# Nanobody design against an alanine racemase N-terminal domain

Target, an alanine racemase N-terminal domain-containing protein from Gammaproteobacteria: MTDIALNESLGYSYAQARERLRSALEDAGRAKDAAKLLAVSKTKPAAMIRQAWQLGQREFGENYLQEALEKQTELADLDGIVWHFIGPLQSNKTRSVAEHFDWVHSVDRLKIAKRLSEQRPTHLAPLNICLQVNVSREESKAGVLPEEVVELAKQVATLPNLHLRGLMAIPAPAEVSTLSASH

Starting nanobody (VHH): QVQLQESGGGLVQAGGSLKLSCTASGLTSSIEYMGWFRQIARKKREFVASINLRTGHTNYLDSVKGRFIISRDDAKNTLYLQMNSLKPEDTAVYYCAAIDALGNNYGRNGYDYWGQGTQVTVSS

The predicted pose of the binder on its target:
């Protein structure tokens, strides 16, 4: 695929995503700025992020820490990028995330939040966090159970250098015949 | 829309004190974090102090700890920076900044709103 052909394909896909968001907000009767588009860029090269940035996108989500850090280095000349870490976060990775990201969506326990709080450099804005909720209730899945989220939020809200913004959830695939009454 | 207006800058001799003010106006009810930055010409803005308006937690640049005190008056929507034991190295333009709970984090250094700055000059 040539650079020209790749650029045109990304432009079309981005325009479609923006139009879908605009239409959904209009249908729901919400303001145009009530939601923002997060471009999930895991496994995509820095060149695609640069093209999206040229089209106006500023918020990018990454799942894999080392890949994300390498892309941040390649894109350091671009102003205004807001980096979201959306992948699973283990304790031994919290320092790098606290130092190099603007958002973390995958906080599901107090230990992780405390480490992020302690490791966030004081010269940076507070780290924006979302609490990940396990809406499927499967024990093997990430996230805090819905009935436990309020207590975790209260504890996290007292931590310095963090800014609790809301919740994140990844719904399980539903088996329609078995779940139709509950959802 | 939030608008920030700094005041209280000026010329002071080394060892002296100044108190900076930053008045916030507009839709301020969702402001959760405020801070002070400073800038010497042609250098990056340097963090000075911040306060979490919900918890009261404060952070300070190491070189100003014990000399500067950040505080607020919620009734007046005003942030303060009491600067004591001033040194010539503290000479800079001081900026007030704020983070909106509803903001999108596009602003400089992750702060959504910025004032226009007030000059502080410390003579030896």
């Amino acid at each position: 695929m040539t650079d020209i052909a790749l650029n045109e394909s990304l432009g079309y896909s981005y325009a479609q995503a923006r139009e879908r968001l605009r239409s959904a907000l209009e249908d729901a009767g919400r303001a145009k700025d009530a939601a923002k588009l997060l471009a999930v860029s895991k496994t995509k090269p820095a060149a695609m992020i640069r093209q999206a940035w040229q089209l106006g996108q500023r918020e990018f989500g990454e799942n894999y820490l080392q890949e994300a850090l390498e892309k941040q280095t390649e894109l350091a000349d671009l102003d205004g990028i807001v980096w979201h870490f959306i992948g699973p976060l283990q304790s031994n990775k919290t320092r790098s995330v606290a130092e190099h990201f603007d958002w973390v969506h995958s906080v599901d326990r107090l230990k992780i939040a405390k480490r992020l709080s302690e490791q966030r450099p004081t010269h940076l804005a507070p780290l924006n966090i979302c609490l990940q909720v396990n809406v499927s209730r499967e024990e093997s899945k990430a996230g805090v159970l819905p009935e436990e989220v309020v207590e975790l939020a209260k504890q996290v809200a007292t931590l310095p250098n963090l800014h609790l913004r809301g919740l994140m959830a990844i719904p399980a695939p539903a088996e329609v015949s078995t779940l139709s009454a509950s959802h | 829309q939030v608008q920030l207006q700094e005041s209280g800058g000026g010329l002071v001799q080394a060892g002296g004190s100044l108190k900076l003010s930053c008045t916030a106006s507009g839709l301020t009810s969702s402001i959760e974090y405020m801070g002070w930055f400073r800038q010497i010409a042609r250098k990056k803005r340097e963090f000075v102090a911040s306060i979490n308006l919900r918890t009261g937690h404060t952070n300070y640049l190491d070189s100003v700890k014990g000399r500067f005190i950040i505080s607020r008056d919620d009734a007046k929507n005003t942030l303060y920076l009491q600067m004591n034991s001033l040194k010539p190295e503290d000479t800079a333009v001081y900026y007030c900044a704020a983070i909106d709970a509803l903001g999108n984090n596009y602003g400089r250094n992750g702060y959504d709103y910025w004032g226009q700055g007030t000059q502080v000059t410390v003579s030896s």

The site on the target includes a short helical stretch at V156 to T158, the segment from L159 to R165 that follows it, and the loop from T122 to P126. Strand residues E59, V82 and N128 and loop residues K36 and R58 also belong to it. Numbering runs sequentially along each chain, so nanobody positions do not follow an antibody scheme.

All structures and outcomes here come from computation, and none has been checked by experiment. Each step makes a replacement in the template, meaning the best design so far. The first template is the starting nanobody, which the modelling cannot place reliably on the target.

Step 1. G110A, in CDR3, scores level with the template. Adding a methyl group restricts a flexible glycine position, but the nanobody has no dependable placement with either residue. The template keeps G110.

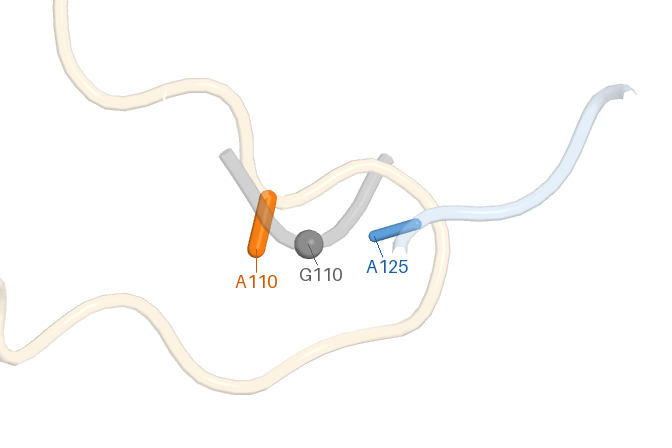
G110A with target A125, showing the old side chain in gray, the new one in orange and target residues in blue, as in the other close-ups. Dashes in these pictures mark polar contacts in a single prediction; the text goes by what most predictions agree on, which may be fewer bonds.

Step 2. R54G, in CDR2, underperforms in silico. It removes a long, positively charged side chain and loosens the backbone. Both models are too uncertain to say which effect matters, and R54 stays.

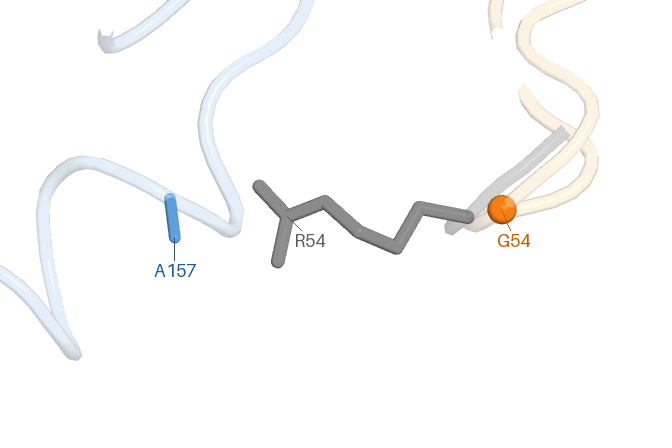
Close-up of R54G with target A157.

Step 3. With N109Y, in CDR3, predicted binding is weaker. Tyrosine is common at antibody interfaces, but exchanging a small amide for this large ring leaves the pose unresolved. The replacement is dropped.

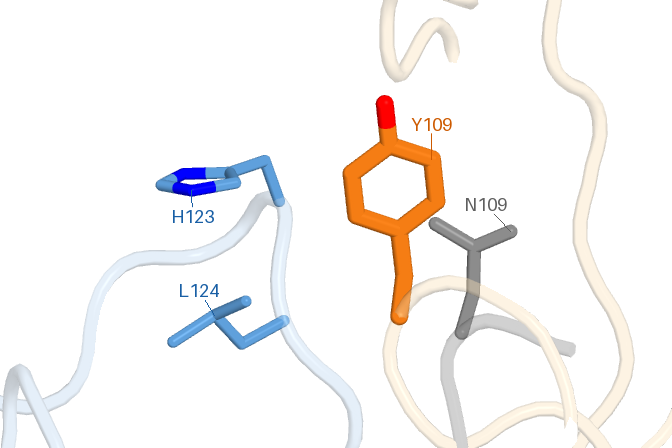
Close-up of N109Y with target H123 and L124.

Step 4. H57R, in CDR2, scores below the template. Arginine brings more reach and a full positive charge in place of a compact ring. There are no trustworthy contacts to explain the decline, and H57 remains.

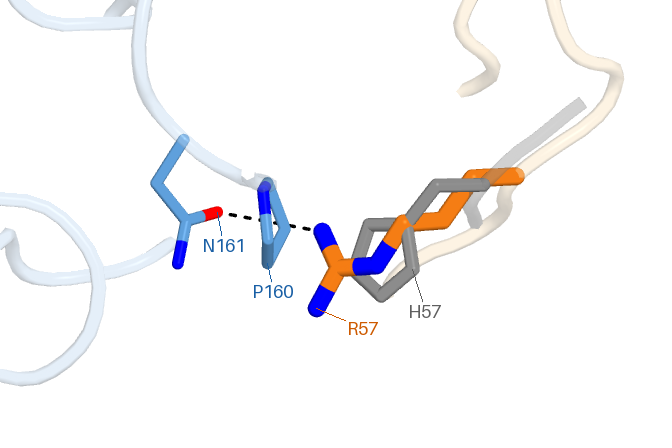
Close-up of H57R with target P160 and N161.

Step 5. Y33R, in CDR1, gives weaker predicted binding. A flat aromatic surface becomes a flexible, charged chain, with the nanobody's position uncertain before and after. The template is unchanged.

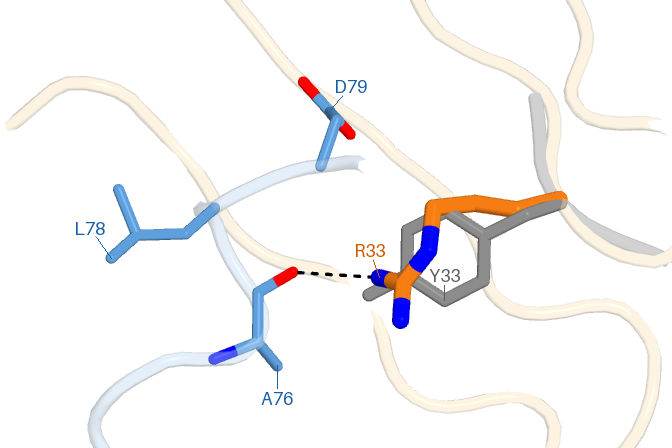
Y33R with target A76, L78 and D79, with the old binder laid onto the new pose.

Step 6. G103Q, in CDR3, underperforms the template in silico. Glycine allows turns that other residues make poorly, so the loop may need that freedom, though no reliable pose is available to support the idea. G103 is retained.

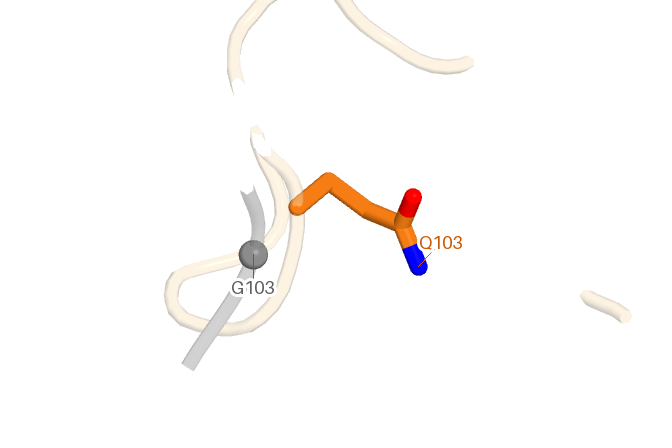
Close-up of G103Q, with no target residue near enough to draw.

Step 7. A101H, in CDR3, outperforms the template in silico, and the nanobody now settles into a credible pose. H101 hydrogen bonds to target H163, while its backbone bonds to target R165. Unlike alanine's methyl group, the histidine ring can donate or accept a hydrogen bond, which plausibly helps fix the loop against this stretch. The A101H design becomes the template.

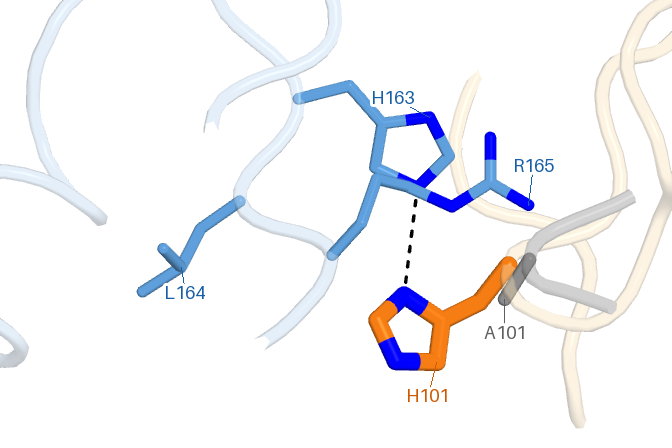
Close-up of A101H with target H163, L164 and R165.

Step 8. Y111F, in CDR3, scores far below the new template. Y111 rests against target A125, whereas the phenylalanine variant cannot be placed with confidence. Only a hydroxyl has been removed, and the packing contact does not explain so large a loss. The hydroxyl might help hold the loop's own shape. Y111 stays.

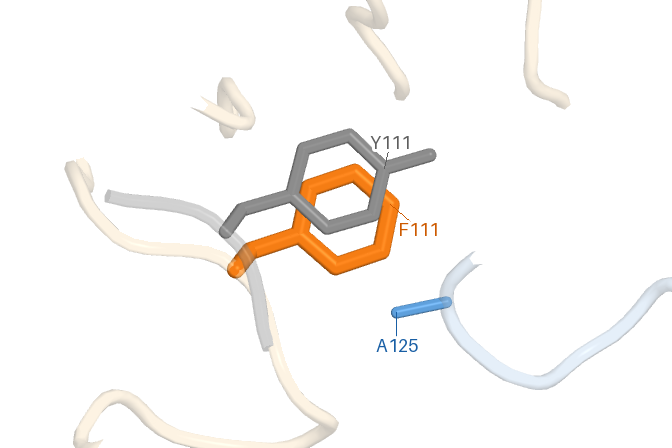
Close-up of Y111F with target A125.

Step 9. For L102D, also in CDR3, predicted binding is much weaker. L102 only grazes target R165, yet the reliable pose disappears with aspartate. An acid near an arginine can look attractive, but proximity does not guarantee a salt bridge. The slight original contact cannot account for the result, so leucine may matter more for loop structure. It is kept.

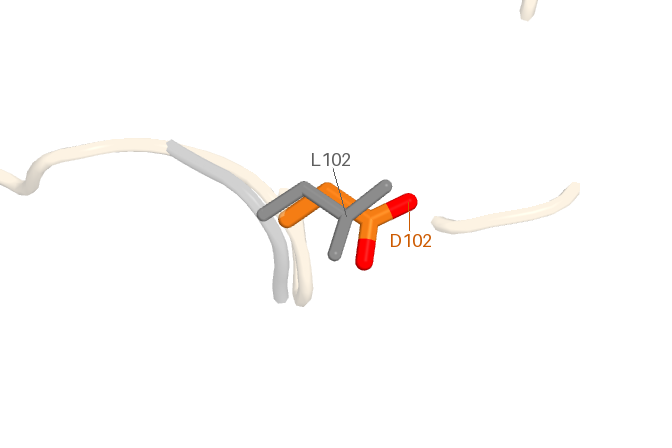
Close-up of L102D, with no target residue near enough to draw.

Step 10. Y106N, in CDR3, leaves the score essentially unchanged. Y106 lies against target K36, E59 and V82 and hydrogen bonds to E59, while asparagine merely brushes K36. Giving up those interactions at no clear cost suggests that they contribute less than their appearance implies. With nothing gained, the template keeps Y106.

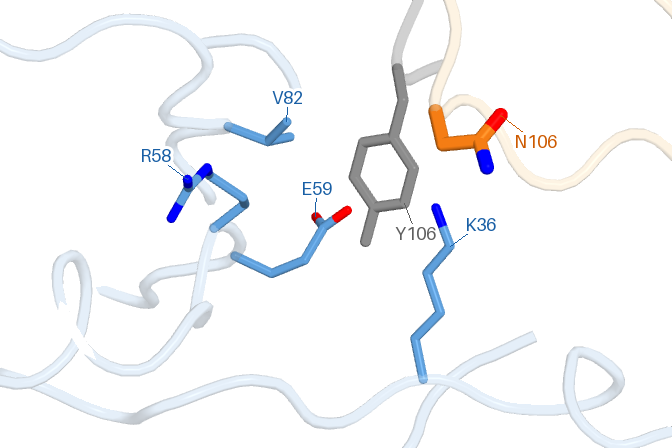
Close-up of Y106N with target K36, R58, E59 and V82.

Step 11. Y106D underperforms by a wide margin in silico. Tyrosine's contacts with target K36, E59 and V82 give way to an uncertain pose. Aspartate is about the size of the tolerated asparagine, so charge is the likelier problem. Repulsion from target E59 could be responsible, despite the basic residues nearby. The replacement is discarded.

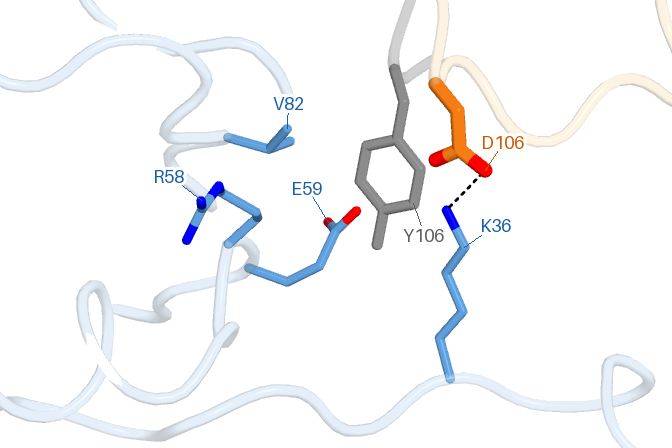
Close-up of Y106D with target K36, R58, E59 and V82.

Step 12. Y33E, in CDR1, lands far below the template in score. In the template, Y33 packs against target P126 and H163 and hydrogen bonds to the backbone of target L162. With glutamate, no convincing pose survives. Proline and histidine rings suit an aromatic partner, and a charged chain is probably a poor substitute, consistent with the arginine result in step 5. Glutamate is not adopted.

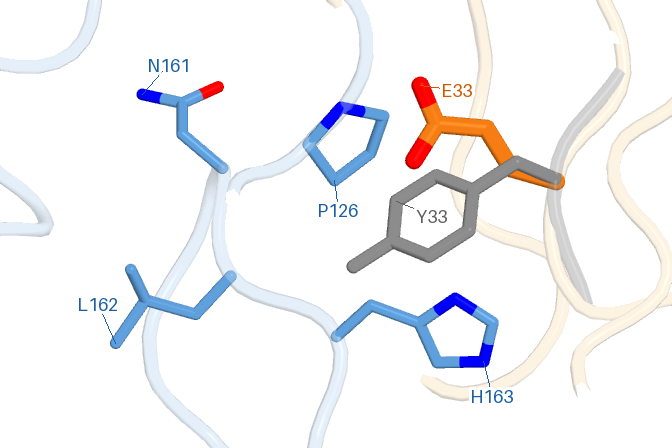
Y33E with target P126, N161, L162 and H163, with the variant laid onto the earlier design's pose.

Step 13. Y33F makes predicted binding much stronger. Phenylalanine preserves the packing against target P126 and H163 and gives up the hydrogen bond to the target L162 backbone. Taken with the arginine and glutamate variants, this suggests that the position is best served by a nonpolar ring. The hydroxyl may have cost more to bury than its bond returned. The template now carries Y33F/A101H.

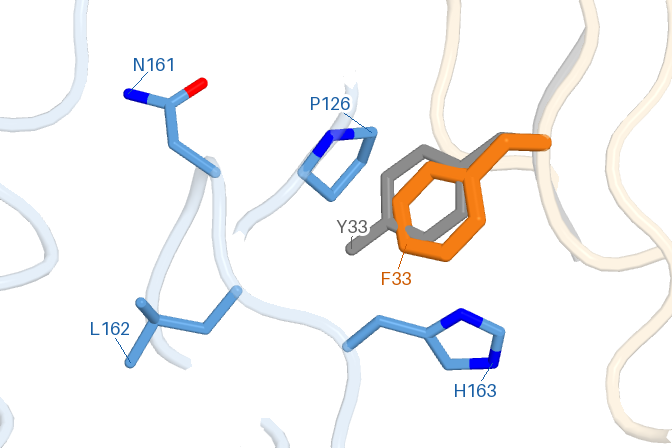
Close-up of Y33F with target P126, N161, L162 and H163.

Step 14. With Y106W, predicted binding holds about steady. In this template, Y106 contacts target K36, R58, E59 and V82. Tryptophan also hydrogen bonds to E59 and touches V82, but it reaches target W103 and loses the packing on K36 and R58. The larger ring seems to exchange one set of contacts for another of similar value, and Y106 stays.

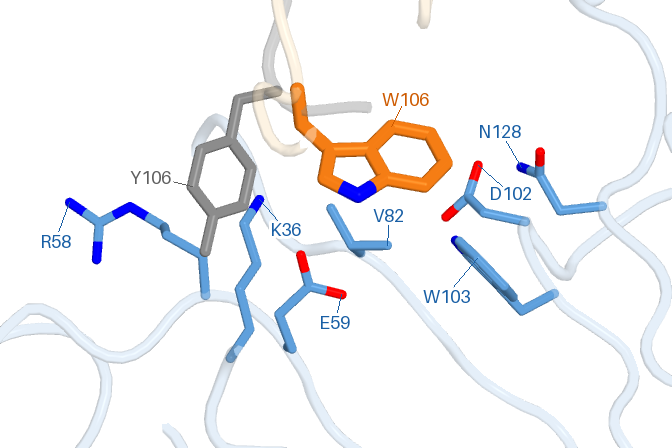
Close-up of Y106W with target K36, R58, E59, V82, D102, W103 and N128.

Step 15. N105D, in CDR3, scores well below the template. N105 hydrogen bonds to target N128, whereas aspartate makes only a glancing contact with target K36. The bond from nanobody H101 to target H163 also disappears. Aspartate has nearly the same shape, but it lacks the amide's hydrogen bond donor and adds a negative charge, and either difference could unseat the loop. N105 is retained.

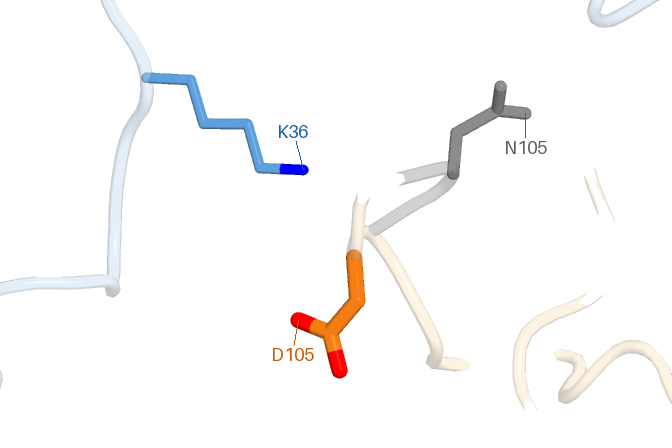
N105D with target K36, with the old binder laid onto the new pose.

Step 16. Y106T performs on a par with the template in silico. Threonine only skims target K36, E59 and V82, without tyrosine's hydrogen bond to E59, and nanobody H101 picks up a contact with target H183. Small and large neutral residues have both been tolerated at 106, which supports charge as the trouble with aspartate. The template does not change.

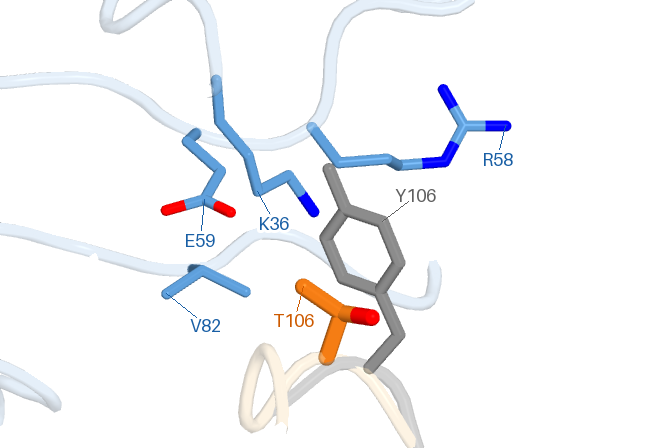
Close-up of Y106T with target K36, R58, E59 and V82.

Step 17. N52K, in CDR2, scores above the template. N52 has no consistent contact with the target, but lysine hydrogen bonds to the backbone of target A157, L159 and L162. Its length probably lets the charged amine reach carbonyl oxygens where the short helix ends, a favorable setting for a positive group. Meanwhile, nanobody E32 and H101 lose their hydrogen bonds to target H163, with E32 packing against it instead. Those bonds therefore appear dispensable in this design. K52 is carried forward.

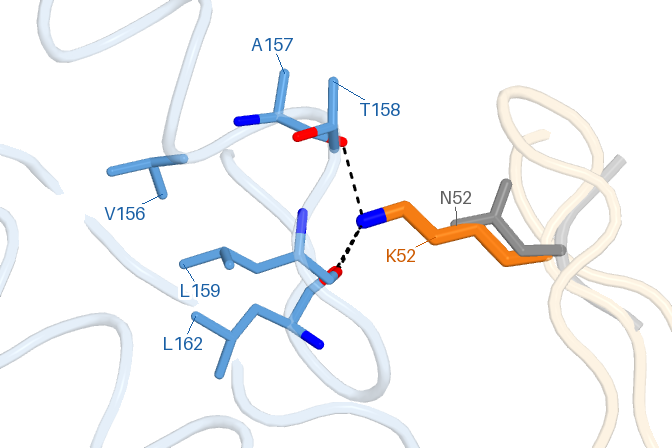
Close-up of N52K with target V156, A157, T158, L159 and L162.

The best design overall is Y33F/N52K/A101H, which scores far above the starting nanobody and has a confidently predicted interface.

Final sequence: QVQLQESGGGLVQAGGSLKLSCTASGLTSSIEFMGWFRQIARKKREFVASIKLRTGHTNYLDSVKGRFIISRDDAKNTLYLQMNSLKPEDTAVYYCAAIDHLGNNYGRNGYDYWGQGTQVTVSS

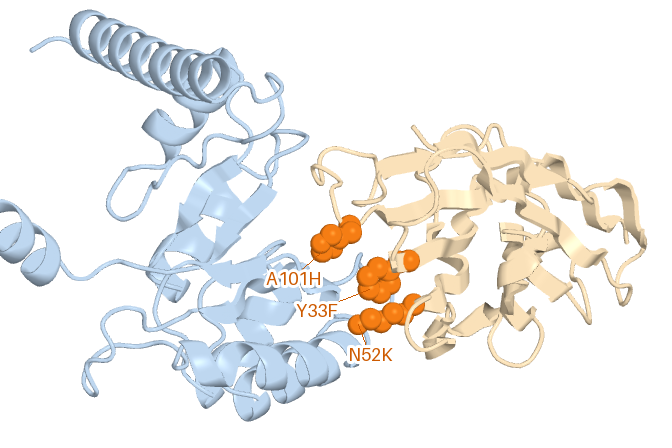
The whole final complex, with the target in pale blue, the binder in pale orange and side chains that differ from the start as orange spheres.

For this target, the predictions favor a nonpolar aromatic ring at nanobody position 33, set against target P126 and H163, and a lysine at 52 that reaches the target backbone at A157, L159 and L162. In CDR3 they favor histidine at 101 alongside target R165, asparagine at 105 for its bond to target N128, and tyrosine at 111 against target A125. Leucine at 102 is worth keeping despite its slight contact. R54, H57 and G103 each outscore the alternative tried and end up contacting target A157, P160 and R165, respectively, although those comparisons rest on uncertain poses.

Position 106 accepts neutral side chains of very different sizes. The clearest thing to avoid is a new acidic residue at 33, 102, 105 or 106, since each sharply weakens predicted binding. Tyrosine hydroxyls need judging individually, because the models strongly favor removing the one at 33 and keeping the one at 111.